The binder covered a patch on SH3 domain-binding glutamic acid-rich-like protein where a serine- and glycine-rich loop, a helix bearing both positive and negative charges, and a proline-containing loop come together. It was an antibody Fv, and its heavy chain (HC) and light chain (LC) are each numbered sequentially here, as is the target. Residues marked HC or LC belong to the binder.

Target sequence: MVIKVFLASSSGSTAIKKKQQDVVGFLEALKIDHAQLDIASNEDNRLWMRENVPGEKKPTSGIPLPPQIFNEEMYCGDYDTFFDAKEDNTVYEFLGLTPPPGSKRKVAEEEEQEEGEEDKED

Starting binder: VH: EVQLVESGGGLVQPGGSLRLSCAASGFTLDVYIMHWVRQAPGKGLEWVASILFILGITSYADSVKGRFTISADTSKNTAYLQMNSLRAEDTAVYYCARGETLKDYYGDPTDVLDYWGQGTLVTVSS VL: DIQMTQSPSSLSASVGDRVTITCRASQSIGNYLAWYQQKPGKAPKLLIYSASTLQSGVPSRFSGSRSGTDFTLTISSLQPEDFATYYCQQTNSDPFMRTFGQGTKVEIK

Folding the sequences together gives this model.
Amino acid sequence: MVIKVFLASSSGSTAIKKKQQDVVGFLEALKIDHAQLDIASNEDNRLWMRENVPGEKKPTSGIPLPPQIFNEEMYCGDYDTFFDAKEDNTVYEFLGLTPPPGSKRKVAEEEEQEEGEEDKED
Amino acid sequence: EVQLVESGGGLVQPGGSLRLSCAASGFTLDVYIMHWVRQAPGKGLEWVASILFILGITSYADSVKGRFTISADTSKNTAYLQMNSLRAEDTAVYYCARGETLKDYYGDPTDVLDYWGQGTLVTVSS
Amino acid sequence: DIQMTQSPSSLSASVGDRVTITCRASQSIGNYLAWYQQKPGKAPKLLIYSASTLQSGVPSRFSGSRSGTDFTLTISSLQPEDFATYYCQQTNSDPFMRTFGQGTKVEIK
Repeated sequence: MVIKVFLASSSGSTAIKKKQQDVVGFLEALKIDHAQLDIASNEDNRLWMRENVPGEKKPTSGIPLPPQIFNEEMYCGDYDTFFDAKEDNTVYEFLGLTPPPGSKRKVAEEEEQEEGEEDKED
Repeated sequence: EVQLVESGGGLVQPGGSLRLSCAASGFTLDVYIMHWVRQAPGKGLEWVASILFILGITSYADSVKGRFTISADTSKNTAYLQMNSLRAEDTAVYYCARGETLKDYYGDPTDVLDYWGQGTLVTVSS
Repeated sequence: DIQMTQSPSSLSASVGDRVTITCRASQSIGNYLAWYQQKPGKAPKLLIYSASTLQSGVPSRFSGSRSGTDFTLTISSLQPEDFATYYCQQTNSDPFMRTFGQGTKVEIK
């Protein structure tokens, strides 16, 4: 299973760059294999992303804003839903992945929500 | 109100350069796809280039690739077309236009050019 | 690469006439077609999008329709302000690229 992160490395927006860095950095910290697919310089990536982000998630301006996250062809979400999953400690579920063995917080929360906060200080 | 005002056109010799400006008002251009469309005298419309500043995306017609560069300065709310290595066939009125995505009855997106400037004439002649 | 072919290239008509202009796509584009009106010395103006949806402020004498890859702009009763050149534009490809028909000039008879 390959996680795909669609992004615009040449974005003129500081906010978009920070969101993209937050997603990529979090995946790298968890050692989750992923591919970064640029939509600014690669027309095929841009068109595929536009066609495969669900209709209810497309903005009225026509181009879904990066980052957009897929597991193979399965849509996982955008930055806002990734952020929610990170706060809820459900990122593996969000990505359609099995948590690594030995995750005690994952086992403990399955009966009740133990960690409703973000993984890091906030 | 939305307005687009082109400037920078004029007479230039073949091989010369010009920079066109498109000053936008009534909206912030950095989140819209901005386009340059040209029209040779007595001829039809030809798309030239486009930019979406917020994502850093630019696109060019094959006829101008490598010679023209589209850019934007968001502090001035202005788009630019730098035209180098000009040829006689580049003679045209150059319009800037705002791209917009409109939804039909079924909610499907369609991409149109909803606002246009008045145009600026570029003449490439000896 | 989608080619848009307009016909006729020009026509002459009188006030009150019904006028039809055709645009043909080289392959299927669904309803993703727009029509623009351009008066002499002026920039183009959007009339119709999604093949048949009138832009706000456009008179109801304008209509658009589709049959397969053939698209038609109709002016039911031509008015003096309708003498102009009309362009179709394909809208279902990459929003950064635009393809126009070659135009149809509507002249006074």

Nothing was measured in a laboratory: every structure and every outcome was computed. Each variant was made from the current lead, initially the starting binder, and compared with it.

## HC Asp111→Met

HC Asp111, in CDR-H3, formed a salt bridge with Arg50 on the target's helix. Its replacement by methionine was predicted to worsen binding, and the starting binder remained the lead. The variant could not be placed reliably on the target. Methionine is uncharged, so loss of the pairing with the arginine was the likely cost.

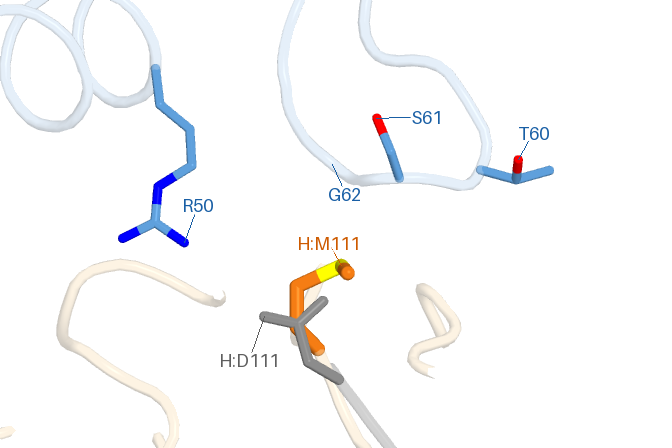
HC Asp111→Met beside target Arg50, Thr60, Ser61 and Gly62, with the old side chain in gray, the new one in orange and target residues in blue. The close-ups each come from a single predicted structure, whose polar contacts are dashed; some don't hold up in repeat predictions, and the text doesn't count them.

## LC Thr91→Ser

LC Thr91, in CDR-L3, had no consistent contact with the target. With serine there, the modelled interface became weaker, and the variant was set aside. The serine did not engage the target either, so the contacts offered no explanation. The missing methyl group may have helped support the loop.

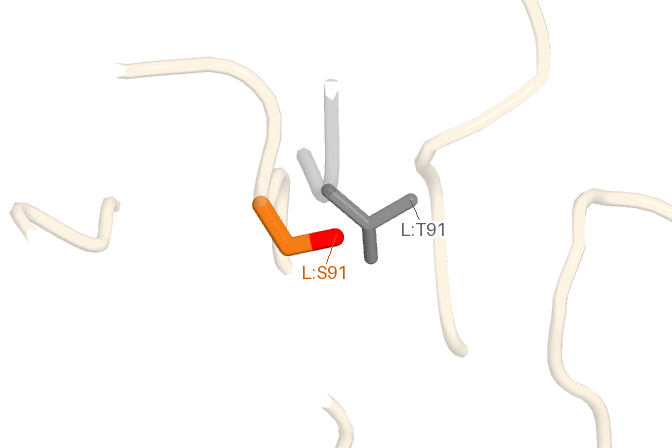
LC Thr91→Ser, with no target residue near enough to draw.

## LC Asp94→Glu

LC Asp94, in CDR-L3, paired with target Arg46 and rested against Leu47. Lengthening it to glutamate was computed to be strongly unfavorable, and the lead was unchanged. No dependable binding arrangement emerged. The charge had been preserved, which suggested that the extra methylene misplaced the carboxylate or crowded the helix.

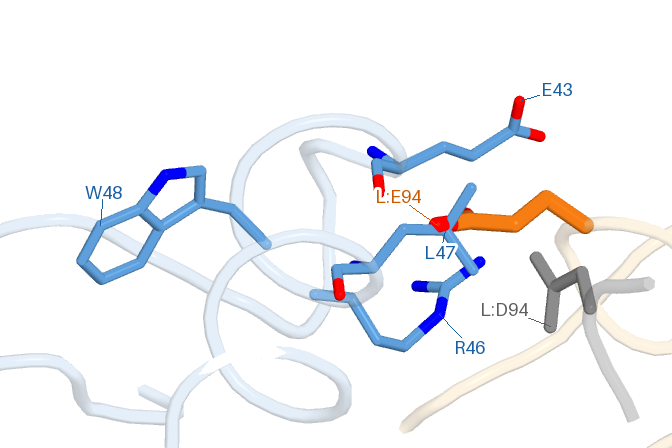
LC Asp94→Glu, overlaid on the earlier pose, with target Glu43, Arg46, Leu47 and Trp48.

## HC Ile57→Trp

HC Ile57, in CDR-H2, lay against target Ala40 and Arg46. With tryptophan in its place, the binder was expected to bind far less readily, and the substitution was dropped. The variant's position on the target was uncertain. A broad, rigid indole probably could not fit a space that suited a compact aliphatic side chain.

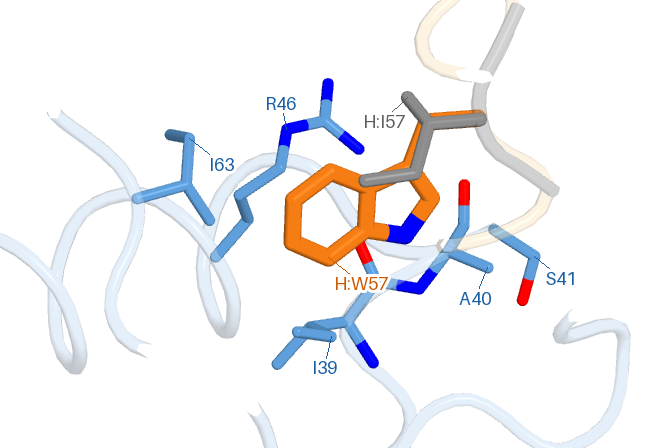
HC Ile57→Trp, overlaid on the earlier pose, with target Ile39, Ala40, Ser41, Arg46 and Ile63.

## HC Glu100→Asn and LC Ser93→Arg

HC Glu100, in CDR-H3, grazed target Thr60, while LC Ser93, in CDR-L3, only brushed Arg50. Changing them to asparagine and arginine, respectively, was predicted to enhance affinity, and this variant became the current lead.

LC Arg93 lay against target Glu51, formed a salt bridge with it, and hydrogen-bonded through its backbone to Arg50. HC Asn100 still only grazed Thr60, though neighboring HC Thr101 gained a hydrogen bond to the backbone of target Gly62. Reaching an acid that serine was too short to meet was a plausible source of the gain, but this variant could not separate the two substitutions.

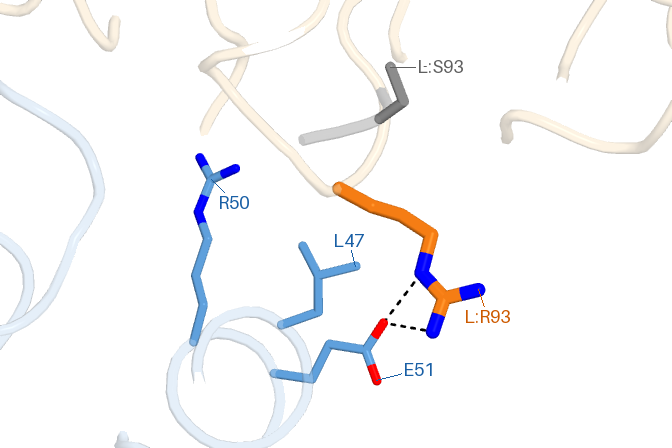
LC Ser93→Arg with target Leu47, Arg50 and Glu51.

## HC Ile33→Ser and HC Asp111→Arg

This variant put serine at HC Ile33, a CDR-H1 residue lightly touching target Ser61, and arginine at HC Asp111, the partner of target Arg50. Predicted binding deteriorated sharply, and neither substitution was kept. No trustworthy complex was obtained. Setting one arginine opposite another would turn attraction into repulsion, in keeping with the earlier methionine result, although the smaller residue at HC 33 may also have contributed.

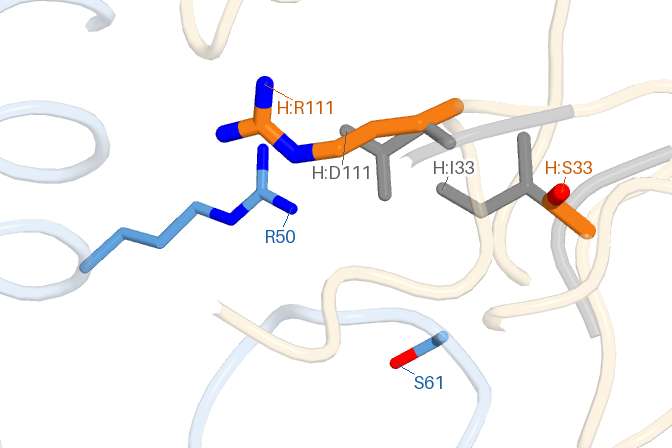
HC Ile33→Ser and HC Asp111→Arg, overlaid on the earlier pose, with target Arg50 and Ser61.

## LC Met97→Lys

LC Met97, in CDR-L3, made only glancing contact with target Glu43. Lysine at this position improved computed binding, and the variant took over as the current lead.

LC Lys97 formed a salt bridge with Glu43. Lysine is long and flexible like methionine, so it probably occupied similar space while adding a complementary charge. Elsewhere, HC Leu55 gained a backbone hydrogen bond to target Ser10, HC Phe53 lost its packing against Gly12, and HC Thr101 lost its hydrogen bond to the Ser61 backbone.

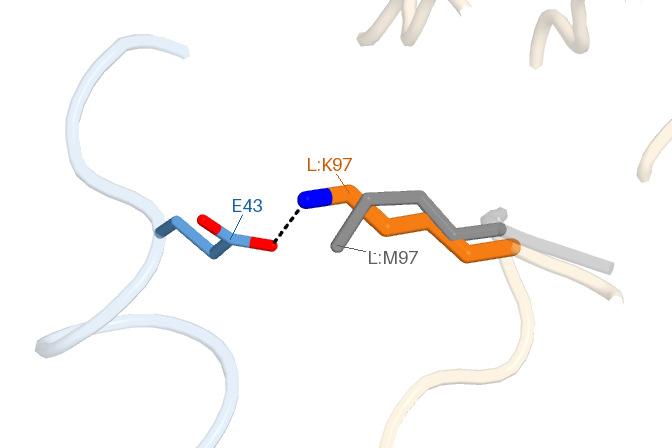
LC Met97→Lys with target Glu43.

## HC Ile54→Gly and LC Arg93→Asp

HC Ile54, in CDR-H2, hydrogen-bonded through its backbone to target Ser11 and Gly12 and packed against Ser13 and Ile16. LC Arg93 held target Arg50 and Glu51. Under substitution to glycine and aspartate, respectively, the modelled interface became much weaker, and the current lead stood.

The binder adopted a different pose, with HC Gly54 skimming target Gly25, Glu28 and Ala29, and LC Asp93 making no lasting contact. Glycine removed a hydrophobic side chain and may have loosened the loop, while aspartate would repel Glu51. Either or both could have dislodged the binder.

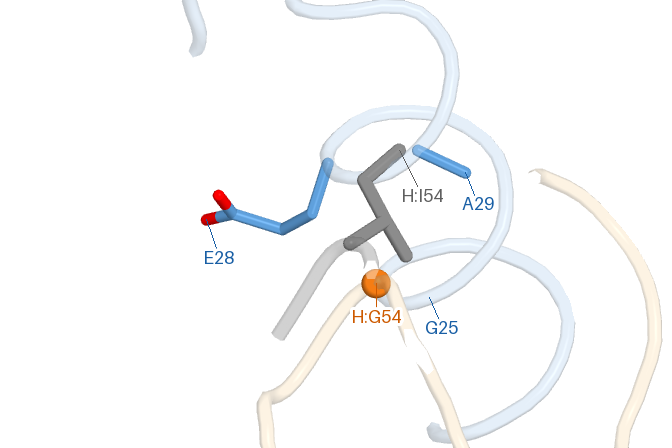
HC Ile54→Gly, with the old binder overlaid on the new pose, near target Gly25, Glu28 and Ala29.

## HC Ile33→Arg

In the current lead, HC Ile33 packed against target Ser61. Arginine here was predicted to be highly unfavorable and was not adopted. The variant found no convincing placement. A long, charged side chain probably fitted poorly against this small, neutral loop residue, where a compact hydrophobic one had sat.

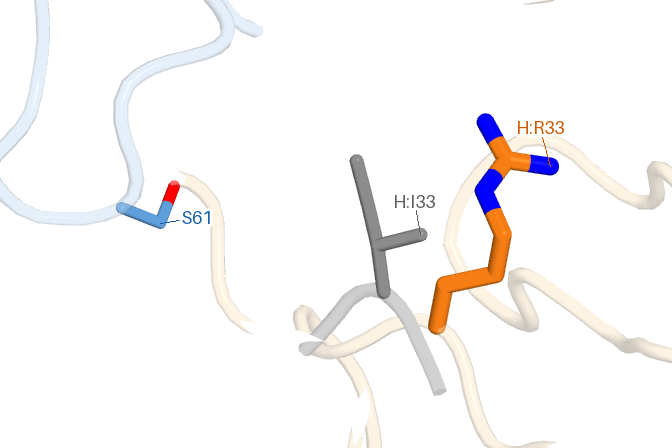
HC Ile33→Arg with target Ser61.

## HC Leu52→Ile

HC Leu52, in CDR-H2, packed against target Ser61 and Ile63. Carrying isoleucine instead, the binder was expected to bind less readily, so leucine stayed.

HC Ile52 only grazed Ser61 and no longer packed against Ile63. HC Tyr32 and HC Phe53 gained packing against target Thr60 and Gly12, respectively, while HC Leu55 lost its hydrogen bond to Ser10. Isoleucine branches closer to the backbone than leucine, and that shape apparently reached the target's loop less well despite having the same volume.

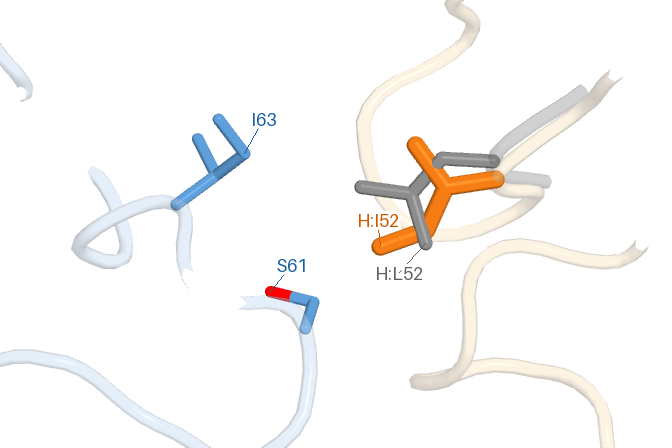
HC Leu52→Ile with target Ser61 and Ile63.

## HC Leu52→Ala and HC Asn100→Phe

Here alanine replaced HC Leu52, which lay on target Ser61 and Ile63, and phenylalanine replaced HC Asn100, at the edge of Thr60. The pair was predicted to lower affinity greatly and was discarded. The complex was too uncertain to read contacts from. Alanine would fall short of Ile63, consistent with a need for leucine's reach, but the phenyl ring might equally have crowded the same target loop.

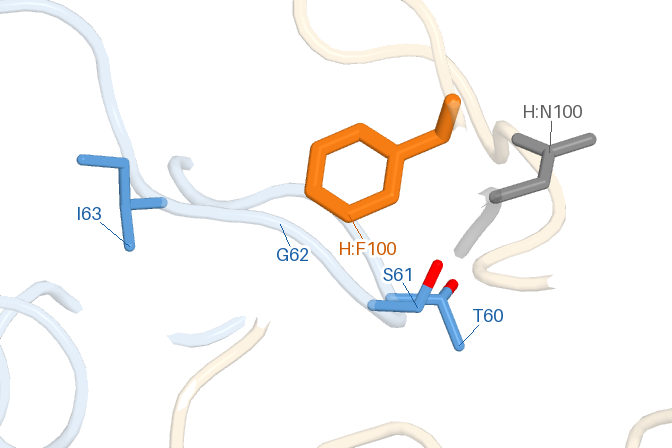
HC Asn100→Phe with target Thr60, Ser61, Gly62 and Ile63.

## HC Ile33→Lys and HC Gly56→Ala

Lysine was placed at HC Ile33, against target Ser61, and alanine at HC Gly56, whose backbone in CDR-H2 hydrogen-bonded to target Ser10. Computed binding deteriorated severely, leaving the current lead in place. The variant had no well-defined pose. Lysine may have shared arginine's poor fit at HC 33, and alanine may have strained a turn that relied on glycine; their effects could not be disentangled.

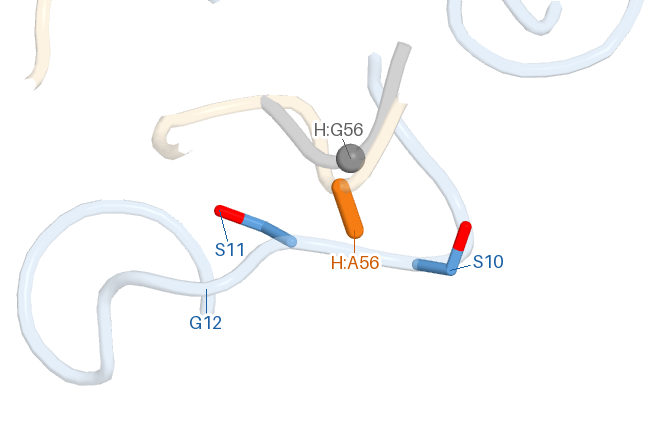
HC Gly56→Ala with target Ser10, Ser11 and Gly12.

## LC Arg93→Asn

LC Arg93 had a salt bridge to target Glu51 and a backbone hydrogen bond to Arg50. Asparagine in its place was predicted to worsen binding, and arginine was retained. LC Asn93 made neither interaction, merely brushing target Leu47 and Arg50. This single substitution showed that arginine mattered in its own right, probably through its length and positive charge.

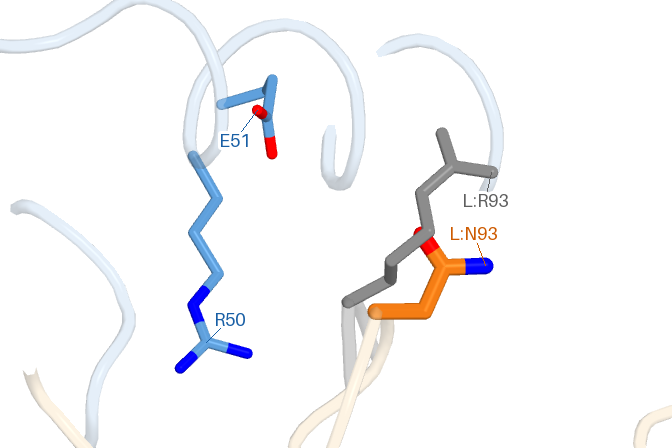
LC Arg93→Asn with target Arg50 and Glu51.

## LC Tyr32→Ser

LC Tyr32, in CDR-L1, made no regular contact with the target. With serine there, the modelled interface became stronger, and this variant became the current lead. The serine also stayed clear of the target, so the contacts did not account for the gain. Removing the ring might have let neighboring loops settle differently.

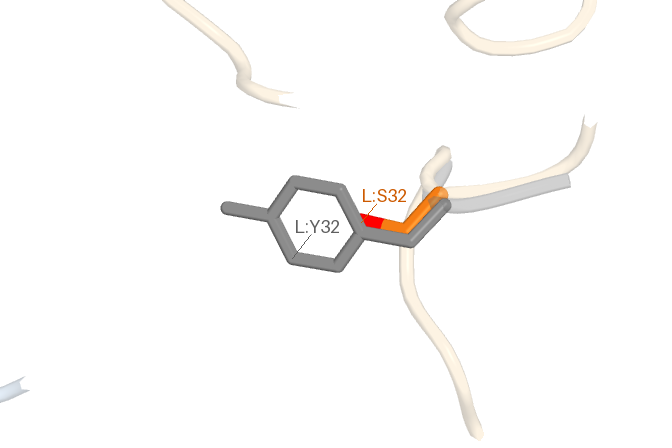
LC Tyr32→Ser, with no target residue close enough to be shown.

## HC Thr101→Leu and LC Thr91→Ser

HC Thr101, in CDR-H3, now shared a backbone-to-backbone hydrogen bond with target Thr60, while LC Thr91 still had no consistent target contact. Changing them to leucine and serine, respectively, was computed to be strongly unfavorable, and the current lead was kept.

HC Leu101 lost that bond and only grazed target Ser61, and LC Ser91 remained out of contact. HC Phe53 gained packing and a backbone hydrogen bond with target Gly12, evidently without compensating. Leucine may have displaced CDR-H3, but LC Thr91→Ser had already been unfavorable alone, so the loss could not be assigned to leucine only.

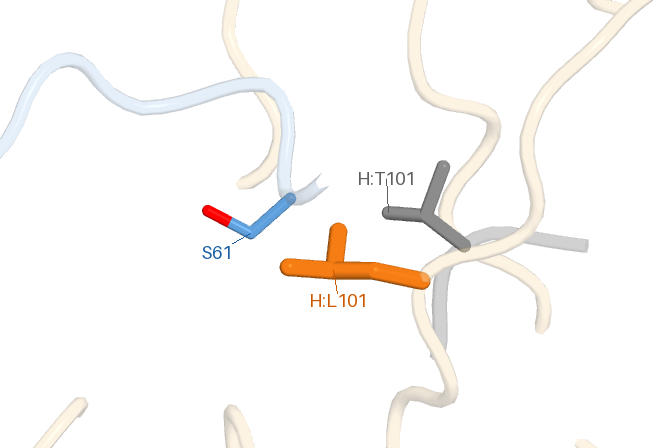
HC Thr101→Leu, with the old binder overlaid on the new pose, beside target Ser61.

## The resulting design

The best design carried HC Glu100→Asn, LC Tyr32→Ser, LC Ser93→Arg and LC Met97→Lys. Its predicted binding was far better than the starting binder's, although the interface was modelled with only moderate confidence.

Final binder: VH: EVQLVESGGGLVQPGGSLRLSCAASGFTLDVYIMHWVRQAPGKGLEWVASILFILGITSYADSVKGRFTISADTSKNTAYLQMNSLRAEDTAVYYCARGNTLKDYYGDPTDVLDYWGQGTLVTVSS VL: DIQMTQSPSSLSASVGDRVTITCRASQSIGNSLAWYQQKPGKAPKLLIYSASTLQSGVPSRFSGSRSGTDFTLTISSLQPEDFATYYCQQTNRDPFKRTFGQGTKVEIK

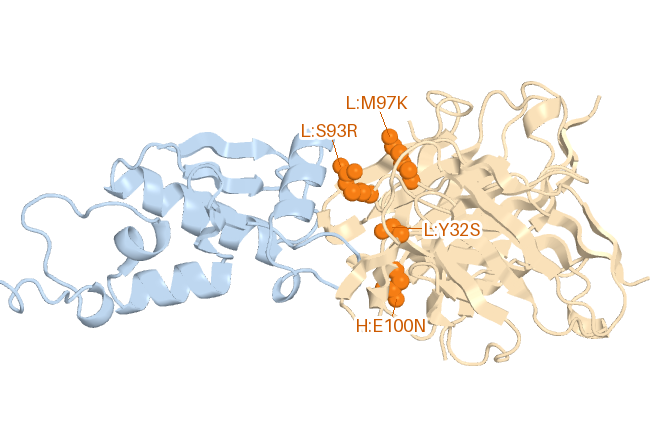
The whole final complex, with the target in pale blue, the binder in pale orange and side chains that differ from the start as orange spheres.

## What the target wanted

Along the target's helix, the predictions favored matched charges: long, basic side chains at LC 93 and LC 97 for Glu51 and Glu43, and aspartate at HC 111 for Arg50. LC Pro95 and LC Phe96 packed against target Arg50 and Arg46, respectively, and both met Ile63. Aspartate was preferred to glutamate at LC 94, though in the final model it lay on Leu47 near the like-charged Glu43, without its original bridge to Arg46.

Against the target's loops, they favored closely fitting aliphatic side chains and backbone hydrogen bonds. HC Ile54, Leu55 and Gly56 bonded to target Ser10 through Gly12, with HC Ile54 also covering Ile16 and HC Leu55 covering Ala8 and Pro66. HC Thr101 and HC Lys103 bonded to the backbones of target Thr60 and Gly55. Isoleucine was preferred at HC 33 and HC 57, and leucine at HC 52. Away from direct contact, serine was favored at LC 32 and threonine at LC 91.

The changes to avoid, by these predictions, were removing or reversing the charges at HC 111 and LC 93, putting a long basic residue at HC 33, and placing a bulky ring at HC 57. Even conservative substitutions were disfavored at HC 52, LC 91 and LC 94.